# Mutations at a nanobody interface with an archaeal DUF3795 protein

The target is a DUF3795 domain-containing protein from Archaea.

Target sequence: MAEAIAYCGLDCSKCDAFIATQTEDLERMEQIAERWTRELGAQFTAQDTVCGGCLSSRISGWCQRICLIRPCAEKRGVETCAHCSDYQCEKLERFLSDEPKAREYLEATKKSLLDTN

Starting nanobody: QVQLAESGGGLVQAGGSLRLSCAASGRTSSLTAMGWFRQAPGKERDFVAGIFTYTGYTYYADSVKGRFTITRDNYKNTLYLQMDSLKPEDTAVYYCKGVRITHGGEISLIVWGQGTLVTVSS

Predicted starting complex, target first:
């Protein structure tokens, strides 16, 4: 879904926490939280898995703890990182190093913006 | 293709300090969390301290809070555990752990170091 694309170019519709929220799958939320707790040592609950997507008012506790991009994009008021005057900043490039589809999306968006000018 | 190597373990008297190091090599930028776990003789491996590598947020087990400090040097790709006010109960093999979790919450990599022994004598 087009509304499921994050500021950083990730497709939230493929995210397990987002899917579990959309399908109201409480058992799946508990399983996700248990895996996170076990592997990270931090305490996560099923409530921490609730996520309406990057552009929504409710994002997962996981994203809240790891993401520097969403707070930046919201403060700057950009539609995506491709719309930012500091596109390819250090924090974005570090994230994209292992996210080739998100990078592909942002590059296409940036090219489209330059072409329409 | 991430490798972790701990160092800094040894024998120390109660009340003393040690600093553990964990050198990370390979595709270390893919790690979203790192931490220290420890295993005392006859016990399960227990969480000690962790850090989320992108935000720098740190968190600790209650038993070490206020005595241990986890830090990370991004340029050297090295994780540290400063252990102060050591107690005999802190005696264990300490393991460095790295985890990659995608923004979707899927765990795609778990890597452990070989461990380093810390012995705290009374």

All structures and effects on binding described here are computed with a model rather than measured.

## The surface around target Leu40 and Trp62

The first mutant, S29P with I101L, ranks about level with the starting design, which remains the running best. In the binder's CDR3, Ile101 lies against target Leu40 and Trp62, whereas leucine keeps only the tryptophan contact. Position 29, in CDR1, makes no lasting contact as either serine or proline.

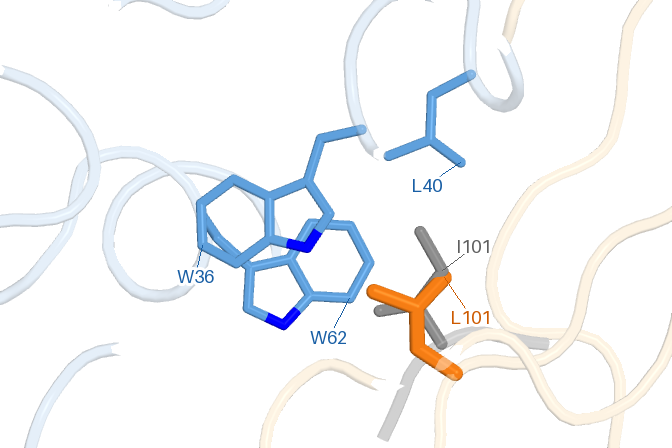
I101L beside target Trp36, Leu40 and Trp62, with the old side chain in gray, the new one in orange and target residues in blue. In every panel, a dashed line is a polar contact in that particular model; the text goes by what most predictions agree on, which may be fewer bonds.

Combining S30G, Y59H and R100K is predicted to be tolerated, without gain. Binder His59 preserves the tyrosine's hydrogen bond to the target Leu40 backbone, though not its packing against that residue. Binder Lys100 forms a salt bridge with target Asp98, where arginine only packed, and position 30 still just grazes Asp98.

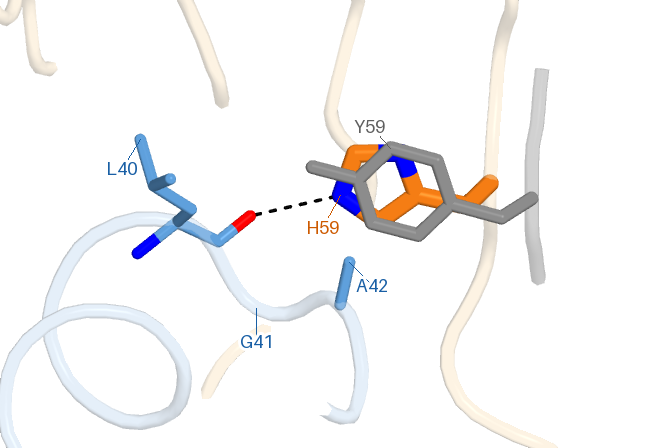
Y59H with target Leu40, Gly41 and Ala42.

R27M with F52Y leaves the ranking essentially unchanged. Methionine gives up the CDR1 salt bridge to target Asp98, which therefore seems dispensable. In CDR2, the new tyrosine holds on to target Trp62 and Ile66 but loses Leu40 and Arg65.

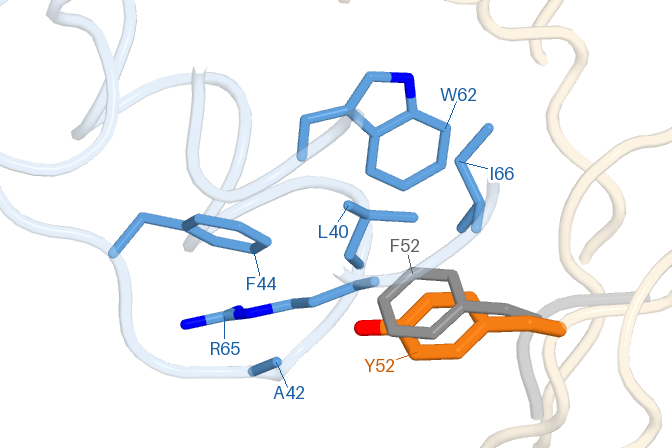
F52Y among target Leu40, Trp62, Arg65 and Ile66.

T32V scores on a par with the running best. Replacing the hydroxyl with a methyl group takes this CDR1 residue from a glancing contact with target Trp62 to packing against Trp62 and Ile66. Binder His103 also gains contacts with target Asp11 and Lys14, yet none of this brings a predicted benefit.

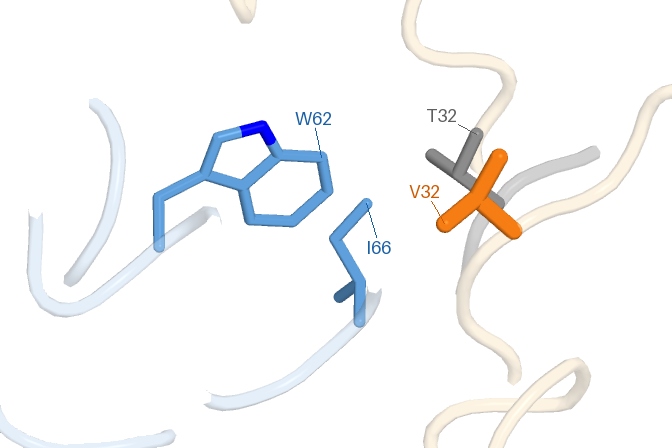
T32V next to target Trp62 and Ile66.

The CDR3 pair I101P and G104V also ranks about the same. Proline stays on target Trp62 while exchanging Leu40 for Ile66, and valine settles against target Cys15, which glycine only brushed. The loop appears able to accommodate several comparable packing arrangements.

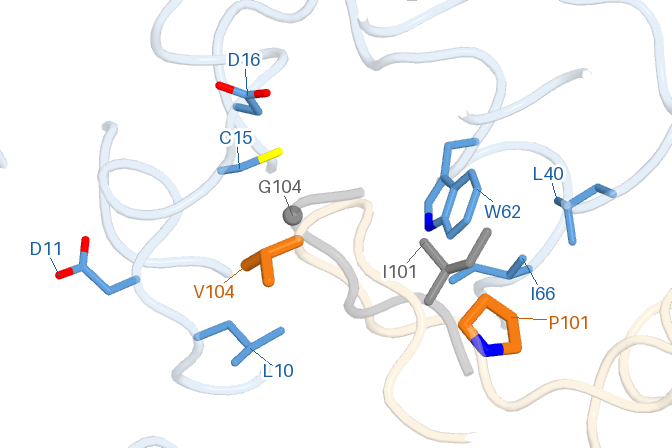
G104V and I101P with target Cys15, Leu40, Trp62 and Ile66.

## The carboxylates of target Asp98 and Glu39

R27K is predicted to be neutral. Lysine retains both the positive charge and the salt bridge to target Asp98, as might be expected of a conservative mutation.

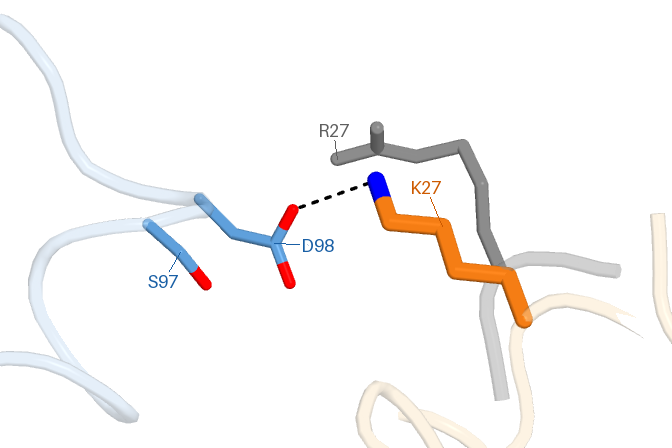
R27K near target Ser97 and Asp98.

K97D scores far below the running best. At the base of CDR3, binder Lys97 forms a salt bridge with target Glu39 and a hydrogen bond to its backbone. Aspartate makes neither, and binder Val99 loses its contact with target Leu40. The likely explanation is that a short, acidic side chain cannot donate the hydrogen bond and is repelled by the glutamate.

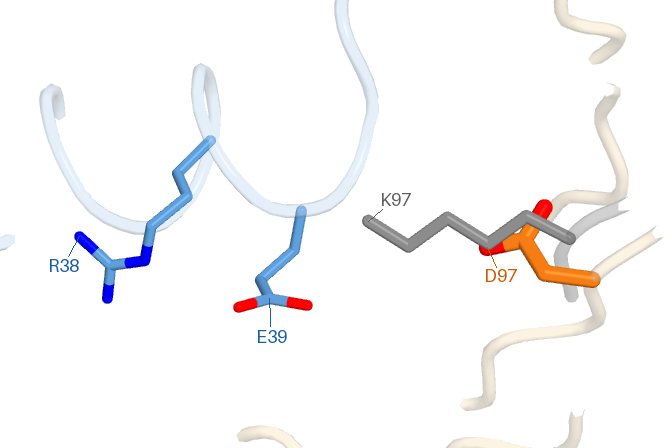
K97D with target Arg38 and Glu39.

## The CDR3 tip and its surroundings

The mutant carrying S29Y, F52Y and H103R ranks much like the running best, still the starting design. Binder His103 rests against target Leu10 and Phe95, whereas arginine only skims Leu10, Trp62 and nearby cysteines. Binder Tyr52 again lacks the contact with target Leu40, and binder Tyr29 scarcely reaches the target. The histidine's packing seems inessential in this background.

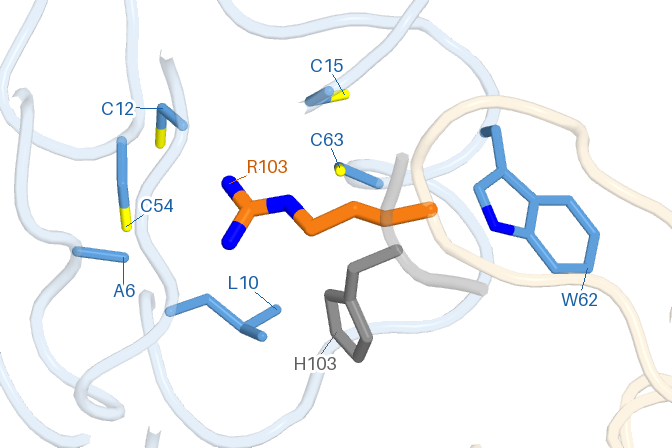
H103R among target Leu10, Cys15, Trp62 and Cys63.

Together, I101G, G105L and I107L make little difference to the ranking. Glycine removes the packing at position 101, and binder Leu107 keeps target Glu39 but not Arg35. Position 105 trades a backbone hydrogen bond to target Trp36 for packing against Cys15, which may offset some of the losses.

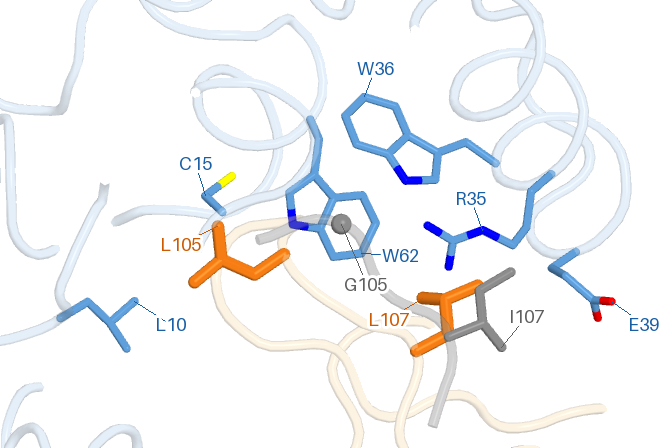
G105L and I107L with target Cys15, Arg35, Trp36 and Glu39.

T102S is predicted to be tolerated. The threonine's backbone hydrogen bond to target Trp62 disappears, leaving serine only loosely engaged with Trp62, Ile66 and Glu99. That bond apparently contributes little here.

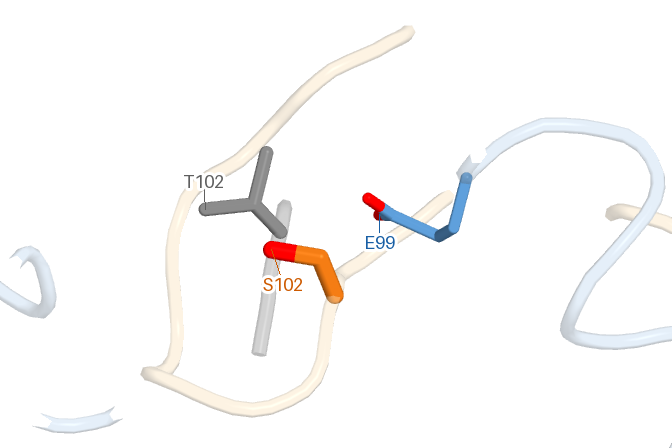
T102S beside target Glu99.

R27Y with G105N scores roughly level with the running best. Tyrosine replaces the salt bridge to target Asp98 with a hydrogen bond to Ser97. Asparagine lies against target Cys15, Trp36 and Trp62 but lacks the glycine's backbone hydrogen bond. Both positions thus seem to accept quite different chemistry.

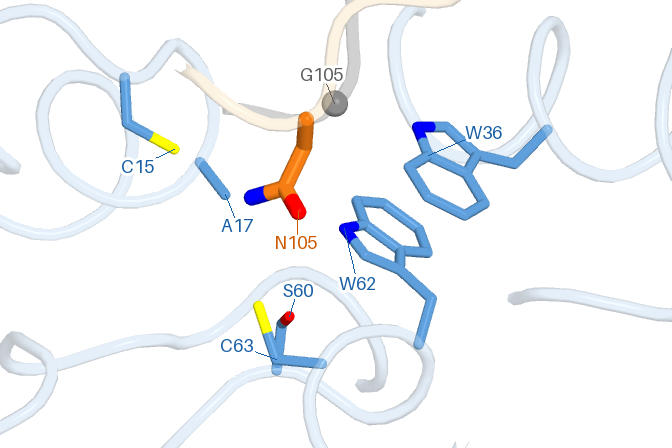
G105N among target Cys15, Trp36 and Trp62.

## CDR1 and CDR2 near target Arg94

Y54G with K97L ranks far worse. No reliable bound arrangement is predicted, so the new contacts cannot be described. The mutations remove the ring that lay against target Arg94 and the charge that paired with target Glu39. Given K97D, loss of the lysine is a plausible cause, but Y54G may contribute too.

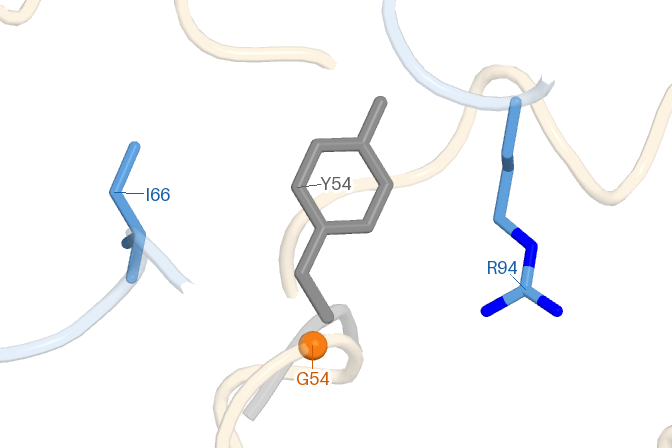
Y54G with target Ile66 and Arg94.

S30H, F52Y and Y54E together score above the starting design, and this mutant becomes the running best. Binder Glu54 forms a salt bridge with target Arg94, where tyrosine only packed, and also meets Leu68. Binder His30 lies against target Asp98, which serine hardly reached, while binder Tyr52 keeps the phenylalanine's partners. Charge pairing is an attractive explanation, especially as earlier mutants containing F52Y showed no gain, but no mutation is tested alone.

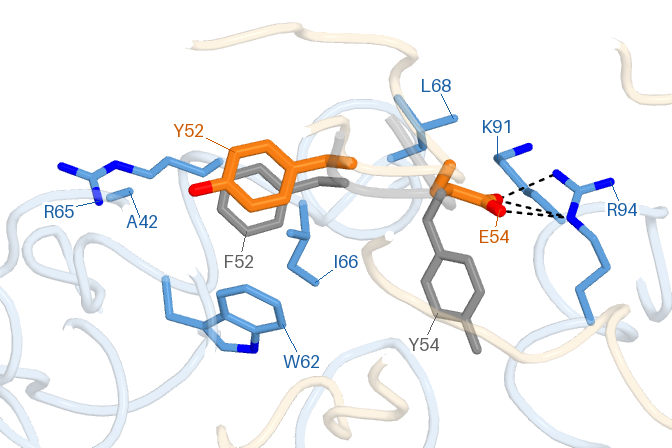
F52Y and Y54E with target Trp62, Arg65, Ile66, Leu68 and Arg94.

Added to that design, T32Y is predicted to be advantageous and is carried forward. Threonine already contacts target Trp62 in this background, as does tyrosine. Elsewhere, binder His30 gains hydrogen bonds to the backbones of target Arg94 and Phe95, and binder Val99 regains target Leu40, although some other packing is lost. Since valine brought no gain earlier, the larger ring may help by seating CDR1 differently, though the backgrounds differ.

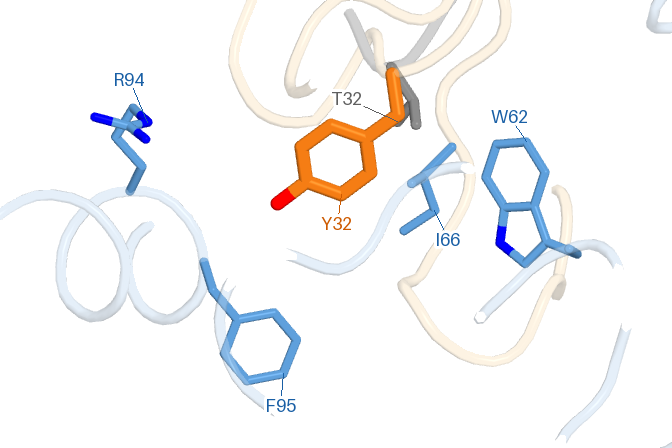
T32Y among target Trp62, Ile66, Arg94 and Phe95.

## The loops bordering target Asp16, Trp62 and Ile66

I101L with E106D ranks better, and both mutations enter the running best. As before, leucine contacts target Trp62 but not Leu40. Binder Asp106 keeps the glutamate's hydrogen bond to the target Asp16 backbone and now packs against that residue, despite bringing like charges close. Binder Ser29 gains a hydrogen bond to target Asp98. The earlier neutral mutant containing I101L hints at a role for E106D or the changed background, but the contacts do not clearly explain the gain.

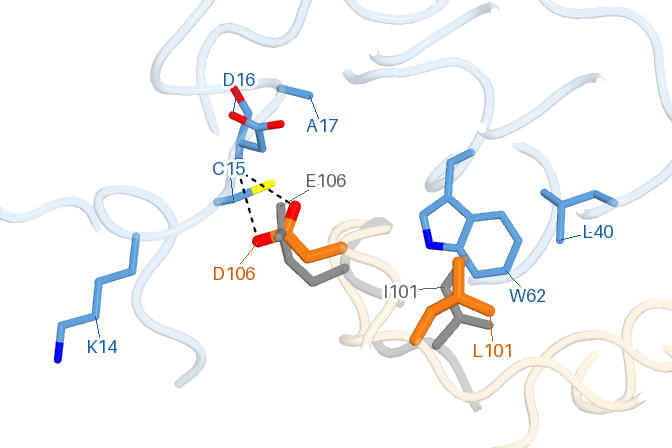
E106D and I101L with target Asp16, Leu40 and Trp62.

The combination of H30Y, Y32I and Y59H scores far below the running best. Binder Tyr30 loses the histidine's hydrogen bond to the target Phe95 backbone and its packing against Asp98 and Glu99. Binder Ile32 still meets target Trp62, while binder His59 keeps its hydrogen bond but packs only against target Ala42. The hydrogen bonds from binder Ser29 and Asp106 also vanish. Because Y59H was tolerated earlier, the CDR1 mutations are the likelier cause, although neither is isolated.

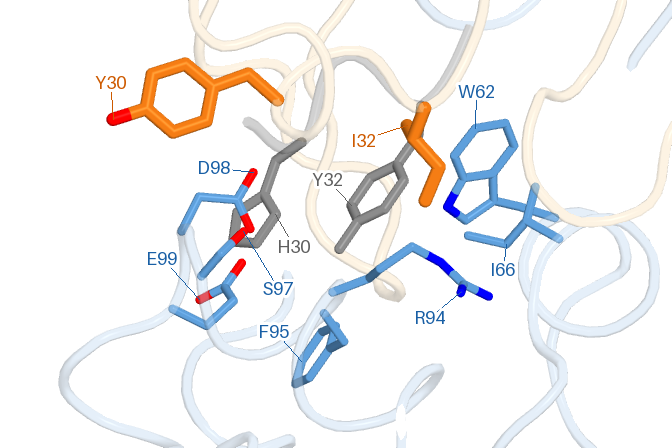
H30Y and Y32I with target Trp62, Phe95, Asp98 and Glu99.

L101R is predicted to be damaging. Arginine contacts target Ile66 instead of Trp62, the backbone hydrogen bond from binder His103 to that tryptophan is lost, and binder Ser29 shifts from target Asp98 to Ser97. Mutants with proline or glycine here were tolerated in the starting background, so the trouble probably lies in fitting a long, charged side chain against a hydrophobic surface.

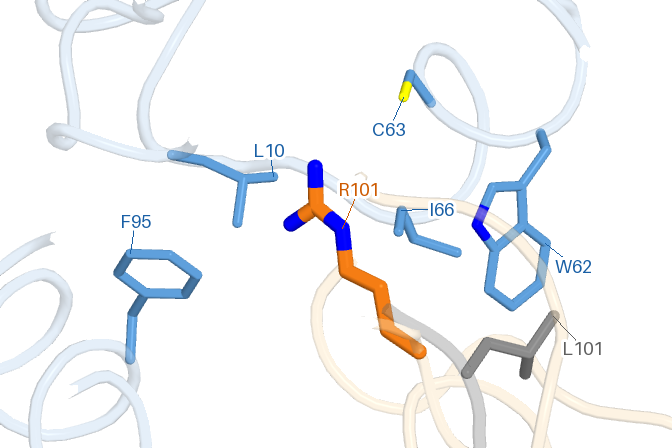
L101R among target Leu10, Trp62, Ile66 and Phe95.

T55M with L101W ranks far worse than the running best. Methionine lacks the threonine's hydroxyl, and CDR2 position 55 loses its hydrogen bond to the target Arg65 backbone and its contact with Ile66. Binder Trp101 leaves target Trp62 for Leu10, Ile66 and Phe95, and binder His103 again loses its backbone hydrogen bond. The resemblance to L101R suggests that bulk displaces CDR3, but the two mutations' effects cannot be separated.

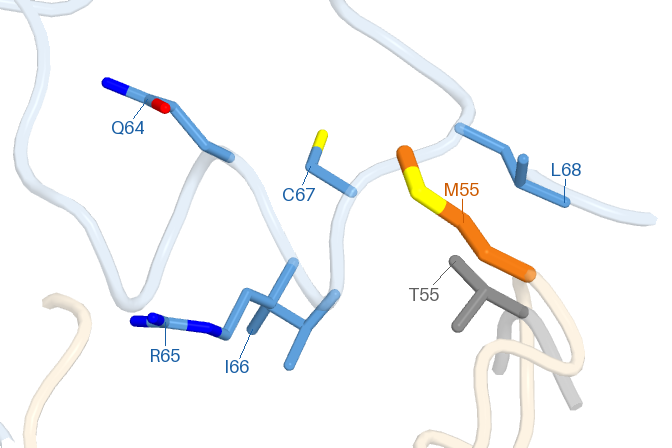
T55M beside target Arg65, Ile66 and Leu68.

## The interface as a whole

The overall best design carries S30H, T32Y, F52Y, Y54E, I101L and E106D. It ranks far better than the starting nanobody, and its interface is predicted with confidence.

Final nanobody: QVQLAESGGGLVQAGGSLRLSCAASGRTSHLYAMGWFRQAPGKERDFVAGIYTETGYTYYADSVKGRFTITRDNYKNTLYLQMDSLKPEDTAVYYCKGVRLTHGGDISLIVWGQGTLVTVSS

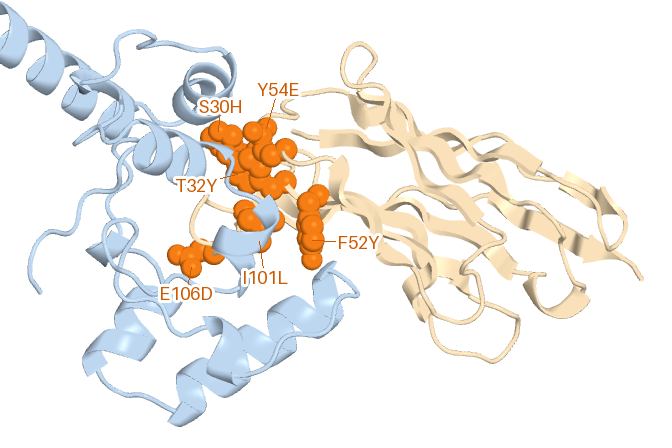
The final complex, with the target in pale blue, the binder in pale orange and side chains that differ from the start as orange spheres.

The predictions favor a binder that covers the hydrophobic surface of target Leu40, Trp62 and Ile66 and pairs with the charges around it. The clearest preference is for binder Lys97 opposite target Glu39. At binder position 32, tyrosine against target Trp62 is the only gain traced to a single mutation. Binder Glu54 opposite target Arg94, binder His30 by target Phe95 and Asp98, and binder Asp106 by target Asp16 are favored as parts of combinations.

Over the hydrophobic surface, the modelled binder is well served by an aromatic ring at position 52 and a medium-sized aliphatic side chain at 101. Binder Thr55 and Tyr59 add hydrogen bonds to the target backbone at Arg65 and Leu40. Binder positions 27, 100, 102, 104 and 105 appear more permissive, at least in the starting background.

The predictions argue against giving up the lysine at binder position 97 and against arginine at 101. On the less direct evidence of combined mutations, they also disfavor tryptophan at 101 alongside methionine at 55, and replacing binder His30, Tyr32 and Tyr59 together.